Biochemist: The target is a stage 0 sporulation protein A homolog from a Clostridia bacterium.

Its sequence: MEKARVLIVDDQEGVRQLLQETCLLLGYEAMTAKSGLEALDLVQKHNFQIALVDMKMPGLNGLSTTERLLATGKHLNIIVMSGFCDGESEISELSSHLEIAAVMKKPFDLEELKVVLEKNISK

The starting 90-residue minibinder: MKSILELLKEAAEKFRMPRILRILEIVEETAESPEELLIEAKSAGKLLISEVEERGEEVDEELKERVERVVKEEPADEFAEVVAERRRRQ

Here is the predicted structure of the unmutated complex.
């Protein structure tokens, strides 16, 4: 596989641009979605190996988006992006009943993102 | 203050990494606070060093060492001073 494809789901344009440019730098293909609904549409049309999903979005939030992406049955490693406001109990609840690959904290350590992507792309 | 961001942009240009320069521009435009800007800019700097090392190309070693110092050491010095000041108040 020459290039793995990463889906970036976040309502903030700056975050989408930052993560897209970083994924491109690292040798991945990247597509962005500004909402969970757009993410679900893209997953029907394209194959992705990894999805980076923001926890806090207007409308369909990251938990609901993650649940629906997992329900598609597609092989997709989901990494949840958690902000400062998200408590440890919210992250624990997410991990207890959803099969997520990892949790990343905002603001990002982009070198850590590189490592997380490398770990999860080959699964 | 702005010297950290300008150093990182200079390094990105001289190491011929236009995408990292673009990342730094995005961080500058979108950071919501000075603290966020600092964290994200240094994060991009770490990535810059990682990419330079993976390329294995010869680069200005003095500039590379300056970047390494900025991304790994100076934030700890700032936090250390804040912590030390709190302890002196106690």
């Amino acid at each position: 596989m020459e290039k793995a494809r990463v889906l970036i789901v976040d309502d903030q344009e700056g975050v989408r641009q930052l993560l897209q440019e970083t994924c491109l730098l690292l040798g991945y293909e990247a597509m962005t979605a500004k909402s969970g609904l757009e993410a679900l549409d893209l997953v029907q049309k394209h194959n992705f190996q990894i999805a980076l999903v923001d926890m806090k979005m207007p409308g369909l939030n990251g938990l609901s988006t993650t649940e629906r992406l997992l329900a598609t049955g597609k092989h997709l490693n989901i990494i949840v992006m958690s902000g400062f406001c998200d408590g440890e109990s919210e992250i624990s609840e997410l991990s207890s009943h959803l099969e997520i690959a990892a949790v990343m904290k905002k603001p990002f350590d982009l070198e850590e993102l590189k490592v997380v992507l490398e770990k999860n792309i080959s699964k | 203050m702005k010297s950290i961001l300008e150093l990182l942009k200079e390094a990105a240009e001289k190491f011929r990494m236009p995408r990292i320069l673009r990342i730094l521009e995005i961080v500058e435009e979108t950071a919501e606070s000075p603290e966020e800007l600092l964290i994200e800019a240094k994060s991009a700097g770490k990535l810059l060093i990682s990419e330079v090392e993976e390329r294995g190309e010869e680069v200005d070693e003095e500039l590379k060492e300056r970047v390494e110092r900025v991304v790994k050491e100076e934030p700890a010095d700032e936090f250390a001073e804040v912590v030390a000041e709190r302890r002196r108040r106690q």

Where do they meet?

Structural biologist: Binder helices 2 and 3 cover a helical target surface including Leu18, Glu21, Leu25, Leu110 and Lys114, plus the Pro107 to Asp109 loop. All structures and outcomes here are computed, and none has been measured.

Biochemist: The first mutant has tryptophan in place of the binder's Leu47, which rests against target Leu25 from helix 3.

Structural biologist: The modelled interaction gets weaker. No reliable pose emerges; the large ring may simply not fit.

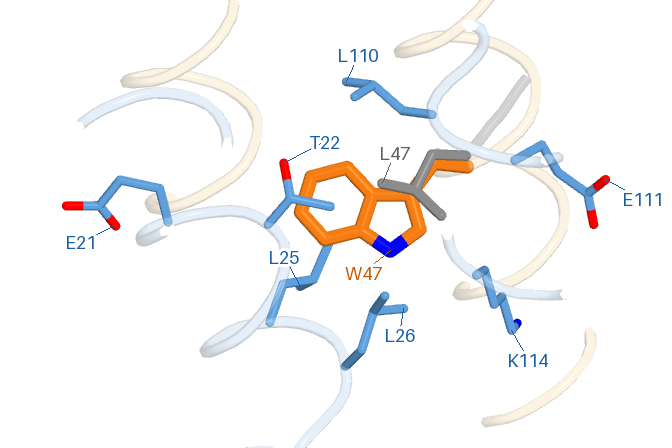
Tryptophan in place of Leu47, overlaid on the earlier pose near target Leu25 and Leu110, with the old side chain gray, the new orange and target residues blue. These views use one predicted model apiece and draw its polar contacts as dashes; a bond that most other predictions lack is treated as absent in the text.

Biochemist: What about glycine in place of Ala44, which grazes target Leu110?

Structural biologist: Predicted binding weakens, so the starting design remains the baseline. The binder's placement becomes uncertain, perhaps because flexible glycine loosens helix 3.

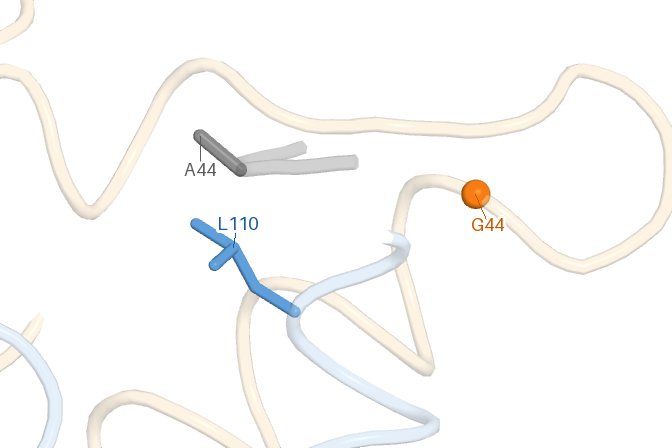
Glycine in place of Ala44, overlaid on the earlier pose beside target Leu110.

Biochemist: Next come leucine in place of Val27 and glutamate in place of Ser50. Val27, on helix 2, brushes target Leu18; Ser50, on helix 3, hydrogen-bonds to target Lys114.

Structural biologist: The modelled interaction gets stronger, and this becomes the baseline. Leu27 packs against Leu18, and Glu50 forms a salt bridge with Lys114 despite the target's acidic Glu111 nearby, while binder Glu51 loses its own. Either mutation could be responsible.

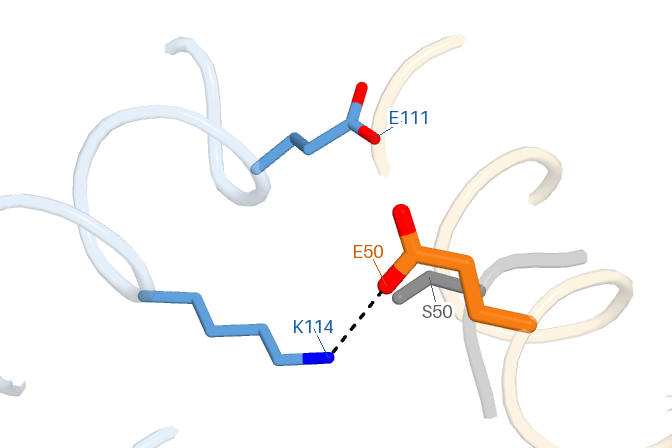
Glutamate in place of Ser50, with target Glu111 and Lys114.

Biochemist: Now take aspartate in place of Ile26, alanine in place of Leu47 and methionine in place of Glu50. On the target, Ile26 touches Gln17, Leu18 and Glu21, Leu47 touches Leu25 and Leu110, and Glu50 pairs with Lys114.

Structural biologist: Together they make the modelled interaction far weaker, with no dependable pose. Losing hydrophobic packing and a charge pair is probably too much, though their shares can't be separated.

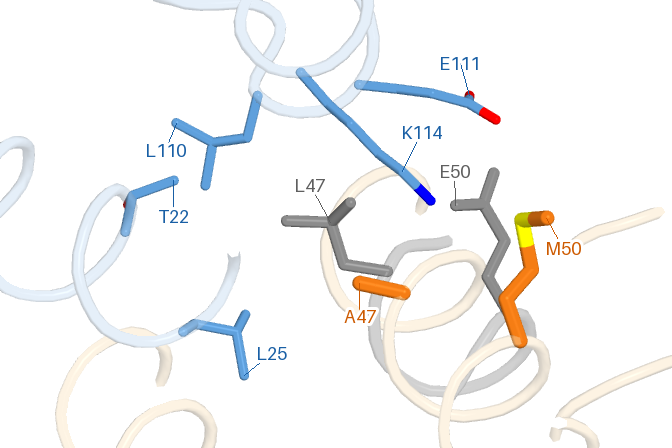
Alanine in place of Leu47 and methionine in place of Glu50, overlaid on the earlier pose near target Leu25, Leu110 and Lys114.

Biochemist: And asparagine in place of Met17, arginine in place of Lys46 and leucine in place of Ala76? Only Lys46, on helix 3, steadily touches the target, at Glu111.

Structural biologist: Predicted binding strengthens, and all three join the baseline. Arg46 adds a salt bridge to Glu111, Asn17 skims target Leu25 from a loop, and Leu76, on helix 5, makes no lasting contact. The charge pair may help, but isn't isolated here.

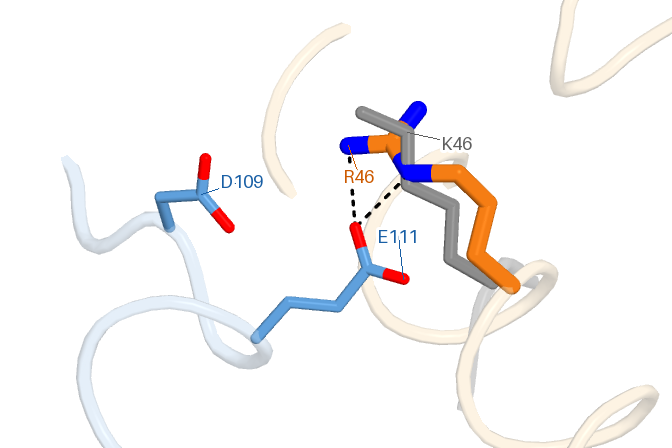
Arginine in place of Lys46, with target Asp109 and Glu111.

Biochemist: Binder Glu40, on helix 3, lies against target Pro107 and hydrogen-bonds to the Phe108 backbone. What does alanine in its place do?

Structural biologist: It strengthens the modelled interaction and is carried forward. Ala40 only grazes target Phe108 and Leu110, but binder Ile23 gains packing with target Leu25, and binder Ile39 with target Asp109. A small, neutral residue may let the helices settle better, outweighing the lost hydrogen bond.

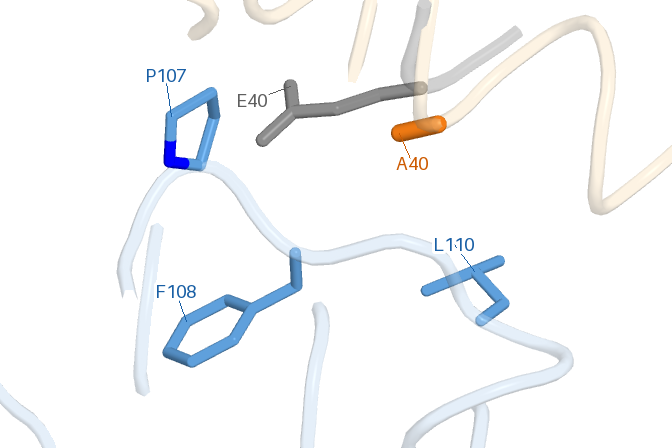
Alanine in place of Glu40, with target Pro107, Phe108 and Leu110.

Biochemist: How about methionine in place of Phe15, on helix 1, with no steady hold on the target?

Structural biologist: The modelled interaction gets far weaker. Methionine makes no steady contact either, yet binder Arg19 loses packing with target Glu21, and binder Arg46 loses a salt bridge to target Asp109. Phenylalanine may support the fold that positions them.

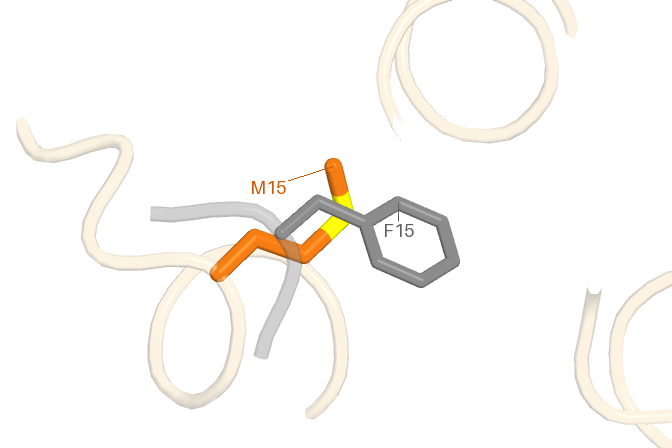
Methionine in place of Phe15, with no target residue close enough to draw.

Biochemist: Consider isoleucine in place of Ala31, in a loop, with arginine in place of Lys72, on helix 4. Both sit off the interface.

Structural biologist: Predicted binding is about the same, so the baseline stays. Neither new residue engages the target, which probably explains it.

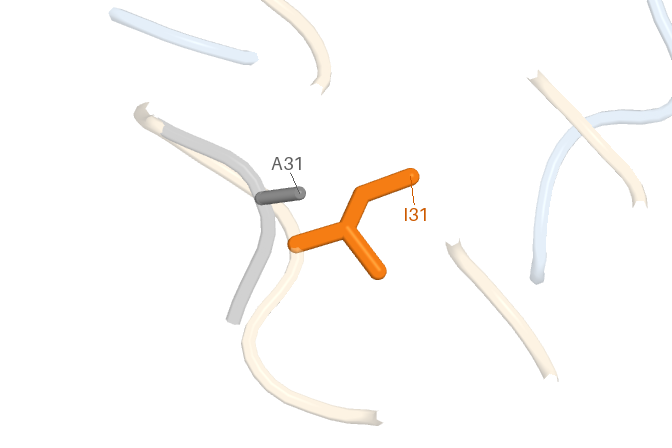
Isoleucine in place of Ala31, with no target residue near enough to show.

Biochemist: And isoleucine in place of Thr30, which meets target Gly14 from helix 2?

Structural biologist: The modelled interaction hardly changes, and threonine stays. Isoleucine also reaches target Val15 and Leu18, so extra contact need not mean improvement.

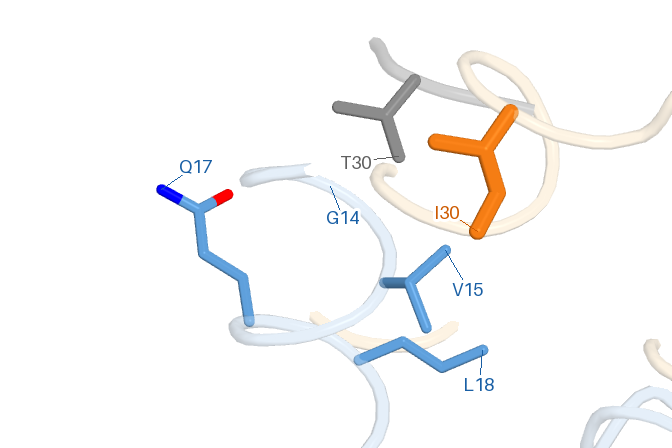
Isoleucine in place of Thr30, with target Gly14, Val15 and Leu18.

Biochemist: What if methionine returns in place of Asn17, which skims target Leu25?

Structural biologist: Predicted binding holds level, and the baseline keeps asparagine. That light touch disappears, suggesting it contributes little.

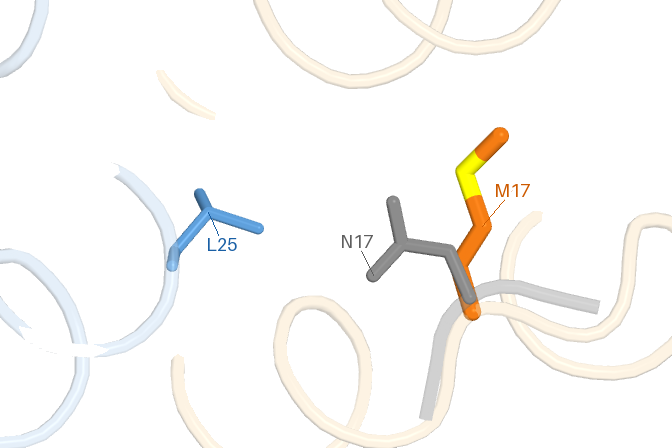
Methionine in place of Asn17, with target Leu25.

Biochemist: Then alanine in place of Leu27, which packs against target Leu18?

Structural biologist: There is little change in the modelled interaction, and leucine stays. Alanine scarcely reaches Leu18, so this packing seems dispensable. That hints, without proof, that Glu50 matters more in their joint gain.

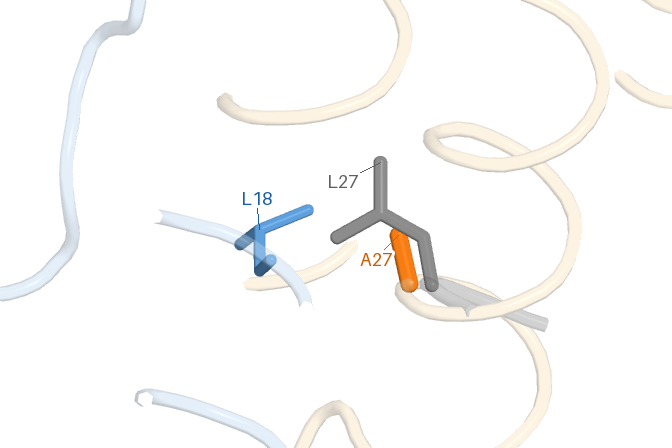
Alanine in place of Leu27, with target Leu18.

Biochemist: Next are glutamate in place of Ala40 and lysine in place of Arg46. Ala40 grazes target Phe108 and Leu110; Arg46 bridges to target Asp109 and Glu111.

Structural biologist: The modelled interaction gets weaker. Glu40 regains its backbone hydrogen bond, but the packing that came with alanine goes, and Lys46 lacks arginine's salt bridges. Given alanine's earlier gain alone, Glu40 is a likely contributor.

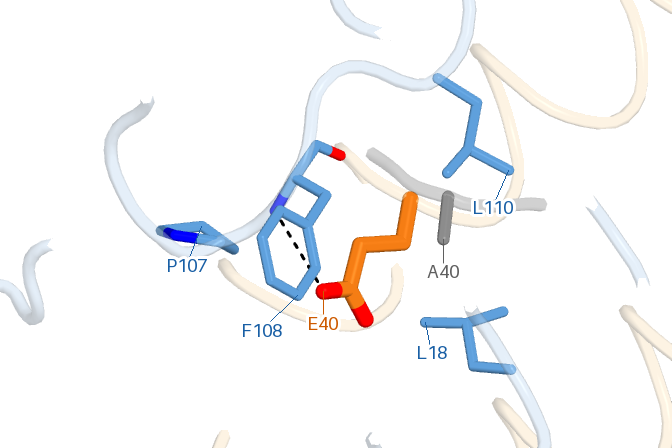
Glutamate in place of Ala40, with target Pro107, Phe108 and Leu110.

Biochemist: What of isoleucine in place of Glu36, which leans on target Pro107 from helix 3?

Structural biologist: Binding is predicted to weaken. Isoleucine still touches Pro107, and the small shifts elsewhere don't clearly explain the loss.

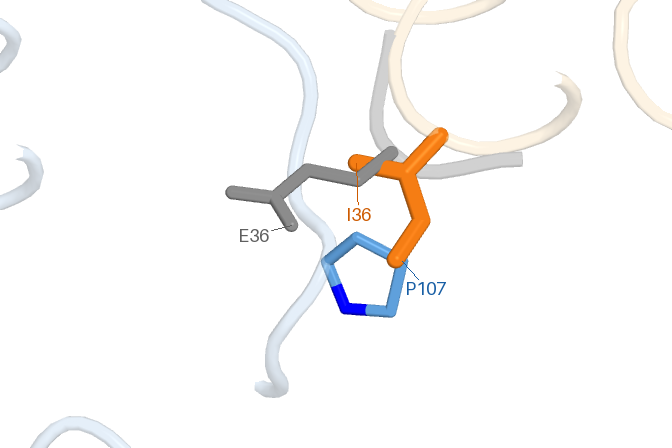
Isoleucine in place of Glu36, with target Pro107.

Biochemist: And aspartate in place of Arg22, on helix 2 against target Glu21?

Structural biologist: That leaves the modelled interaction far weaker. Aspartate puts a negative charge beside Glu21, so repulsion is the likely cause.

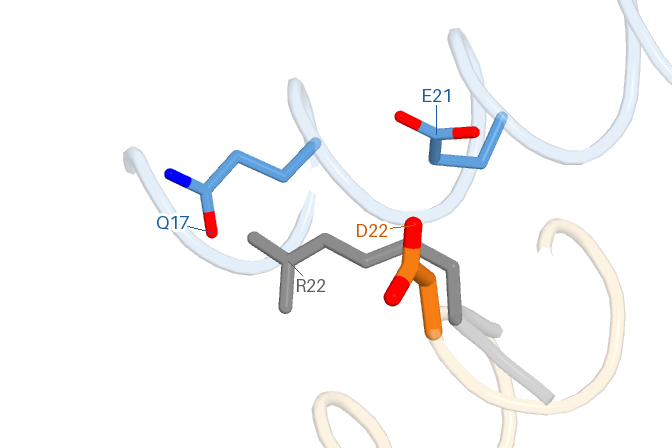
Aspartate in place of Arg22, with target Gln17 and Glu21.

Biochemist: Suppose we have valine in place of Asn17, which skims target Leu25, and lysine in place of Arg46, the partner of target Asp109 and Glu111.

Structural biologist: Predicted binding is roughly unchanged, so the baseline stands. Val17 still skims Leu25, and Lys46 touches Glu111 without the salt bridges. Those appear less important than they look, unless new packing of binder Leu47 against Leu25 compensates.

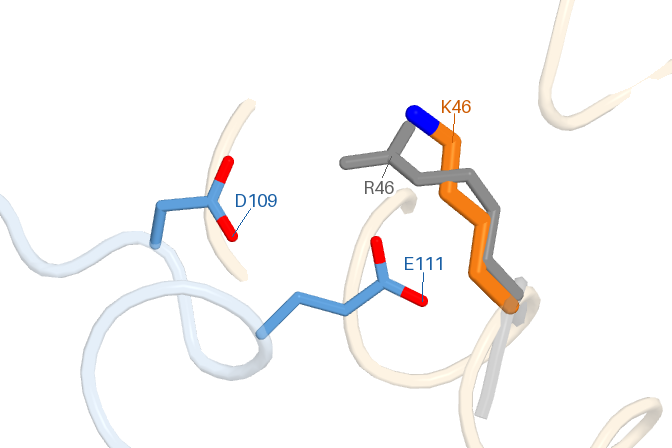
Lysine in place of Arg46, with target Asp109 and Glu111.

Biochemist: How about arginine in place of Glu32, a loop residue just touching target Gln12?

Structural biologist: The modelled interaction weakens. Arg32 has no steady target contact, and binder Arg46 loses its bridge to target Asp109, although other contacts form. The charge reversal may act indirectly.

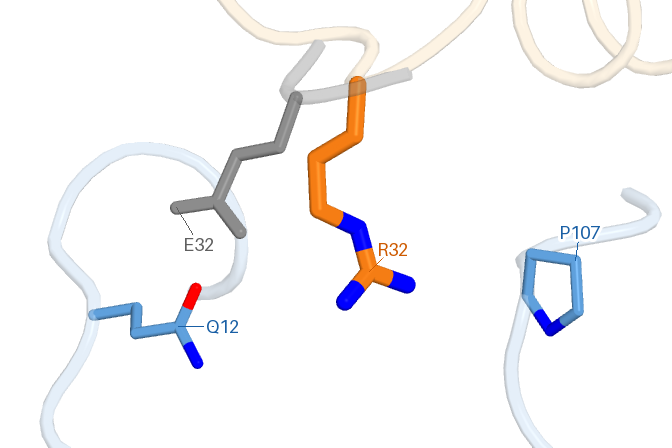
Arginine in place of Glu32, with target Gln12 and Pro107.

Biochemist: Now glutamate in place of Arg22, alanine in place of Thr30 and isoleucine in place of Leu47. On the target, Arg22 touches Glu21, Thr30 touches Gly14, and Leu47 touches Leu110 and Glu111.

Structural biologist: Predicted binding is far weaker, and no trustworthy pose remains. Repulsion from Glu21 would fit the aspartate result, but the other mutations may contribute.

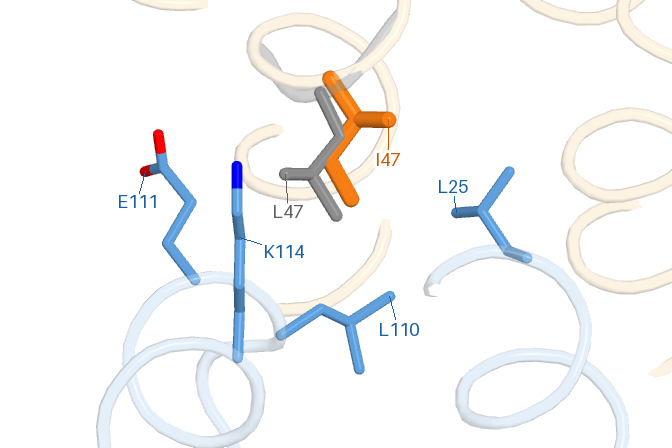
Isoleucine in place of Leu47, overlaid on the earlier pose near target Leu25, Leu110 and Glu111.

Biochemist: Which design comes out best?

Structural biologist: The one carrying Asn17, Leu27, Ala40, Arg46, Glu50 and Leu76. Its modelled interaction is far stronger than the starting design's, and its interface is confidently predicted.

Its sequence: MKSILELLKEAAEKFRNPRILRILEILEETAESPEELLIAAKSAGRLLIEEVEERGEEVDEELKERVERVVKEEPLDEFAEVVAERRRRQ

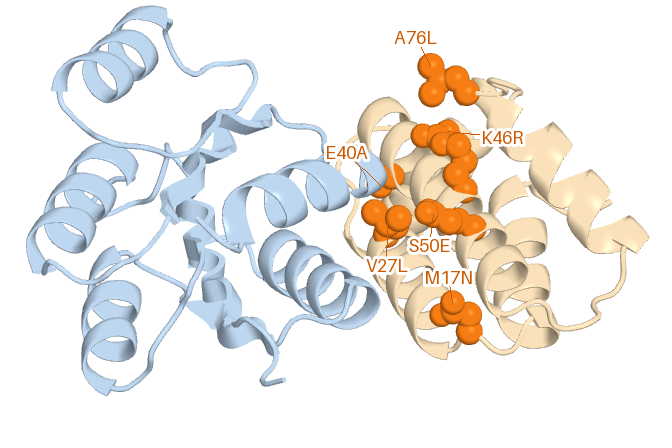
The final complex, with the target pale blue, the binder pale orange and side chains that differ from the start as orange spheres.

Biochemist: So what does this target want from a binder?

Structural biologist: The predictions favor hydrophobic Ile20, Ile23 and Ile26 along the target helix bearing Leu18 and Leu25, with binder Arg19 and Arg22 beside target Glu21. On binder helix 3, Ile39 and Leu47 supply packing, Ser43 hydrogen-bonds to the target's Leu110 backbone, a basic residue at 46 faces target Glu111, and Glu50 pairs with target Lys114. Several of these roles rest on contacts alone.

The predictions also favor small, neutral alanine at binder position 40 and keeping Phe15, Glu32 and Glu36, while positions 17, 27 and 30 tolerate some change. They disfavor an acidic residue at 22, glycine at 44 and tryptophan at 47.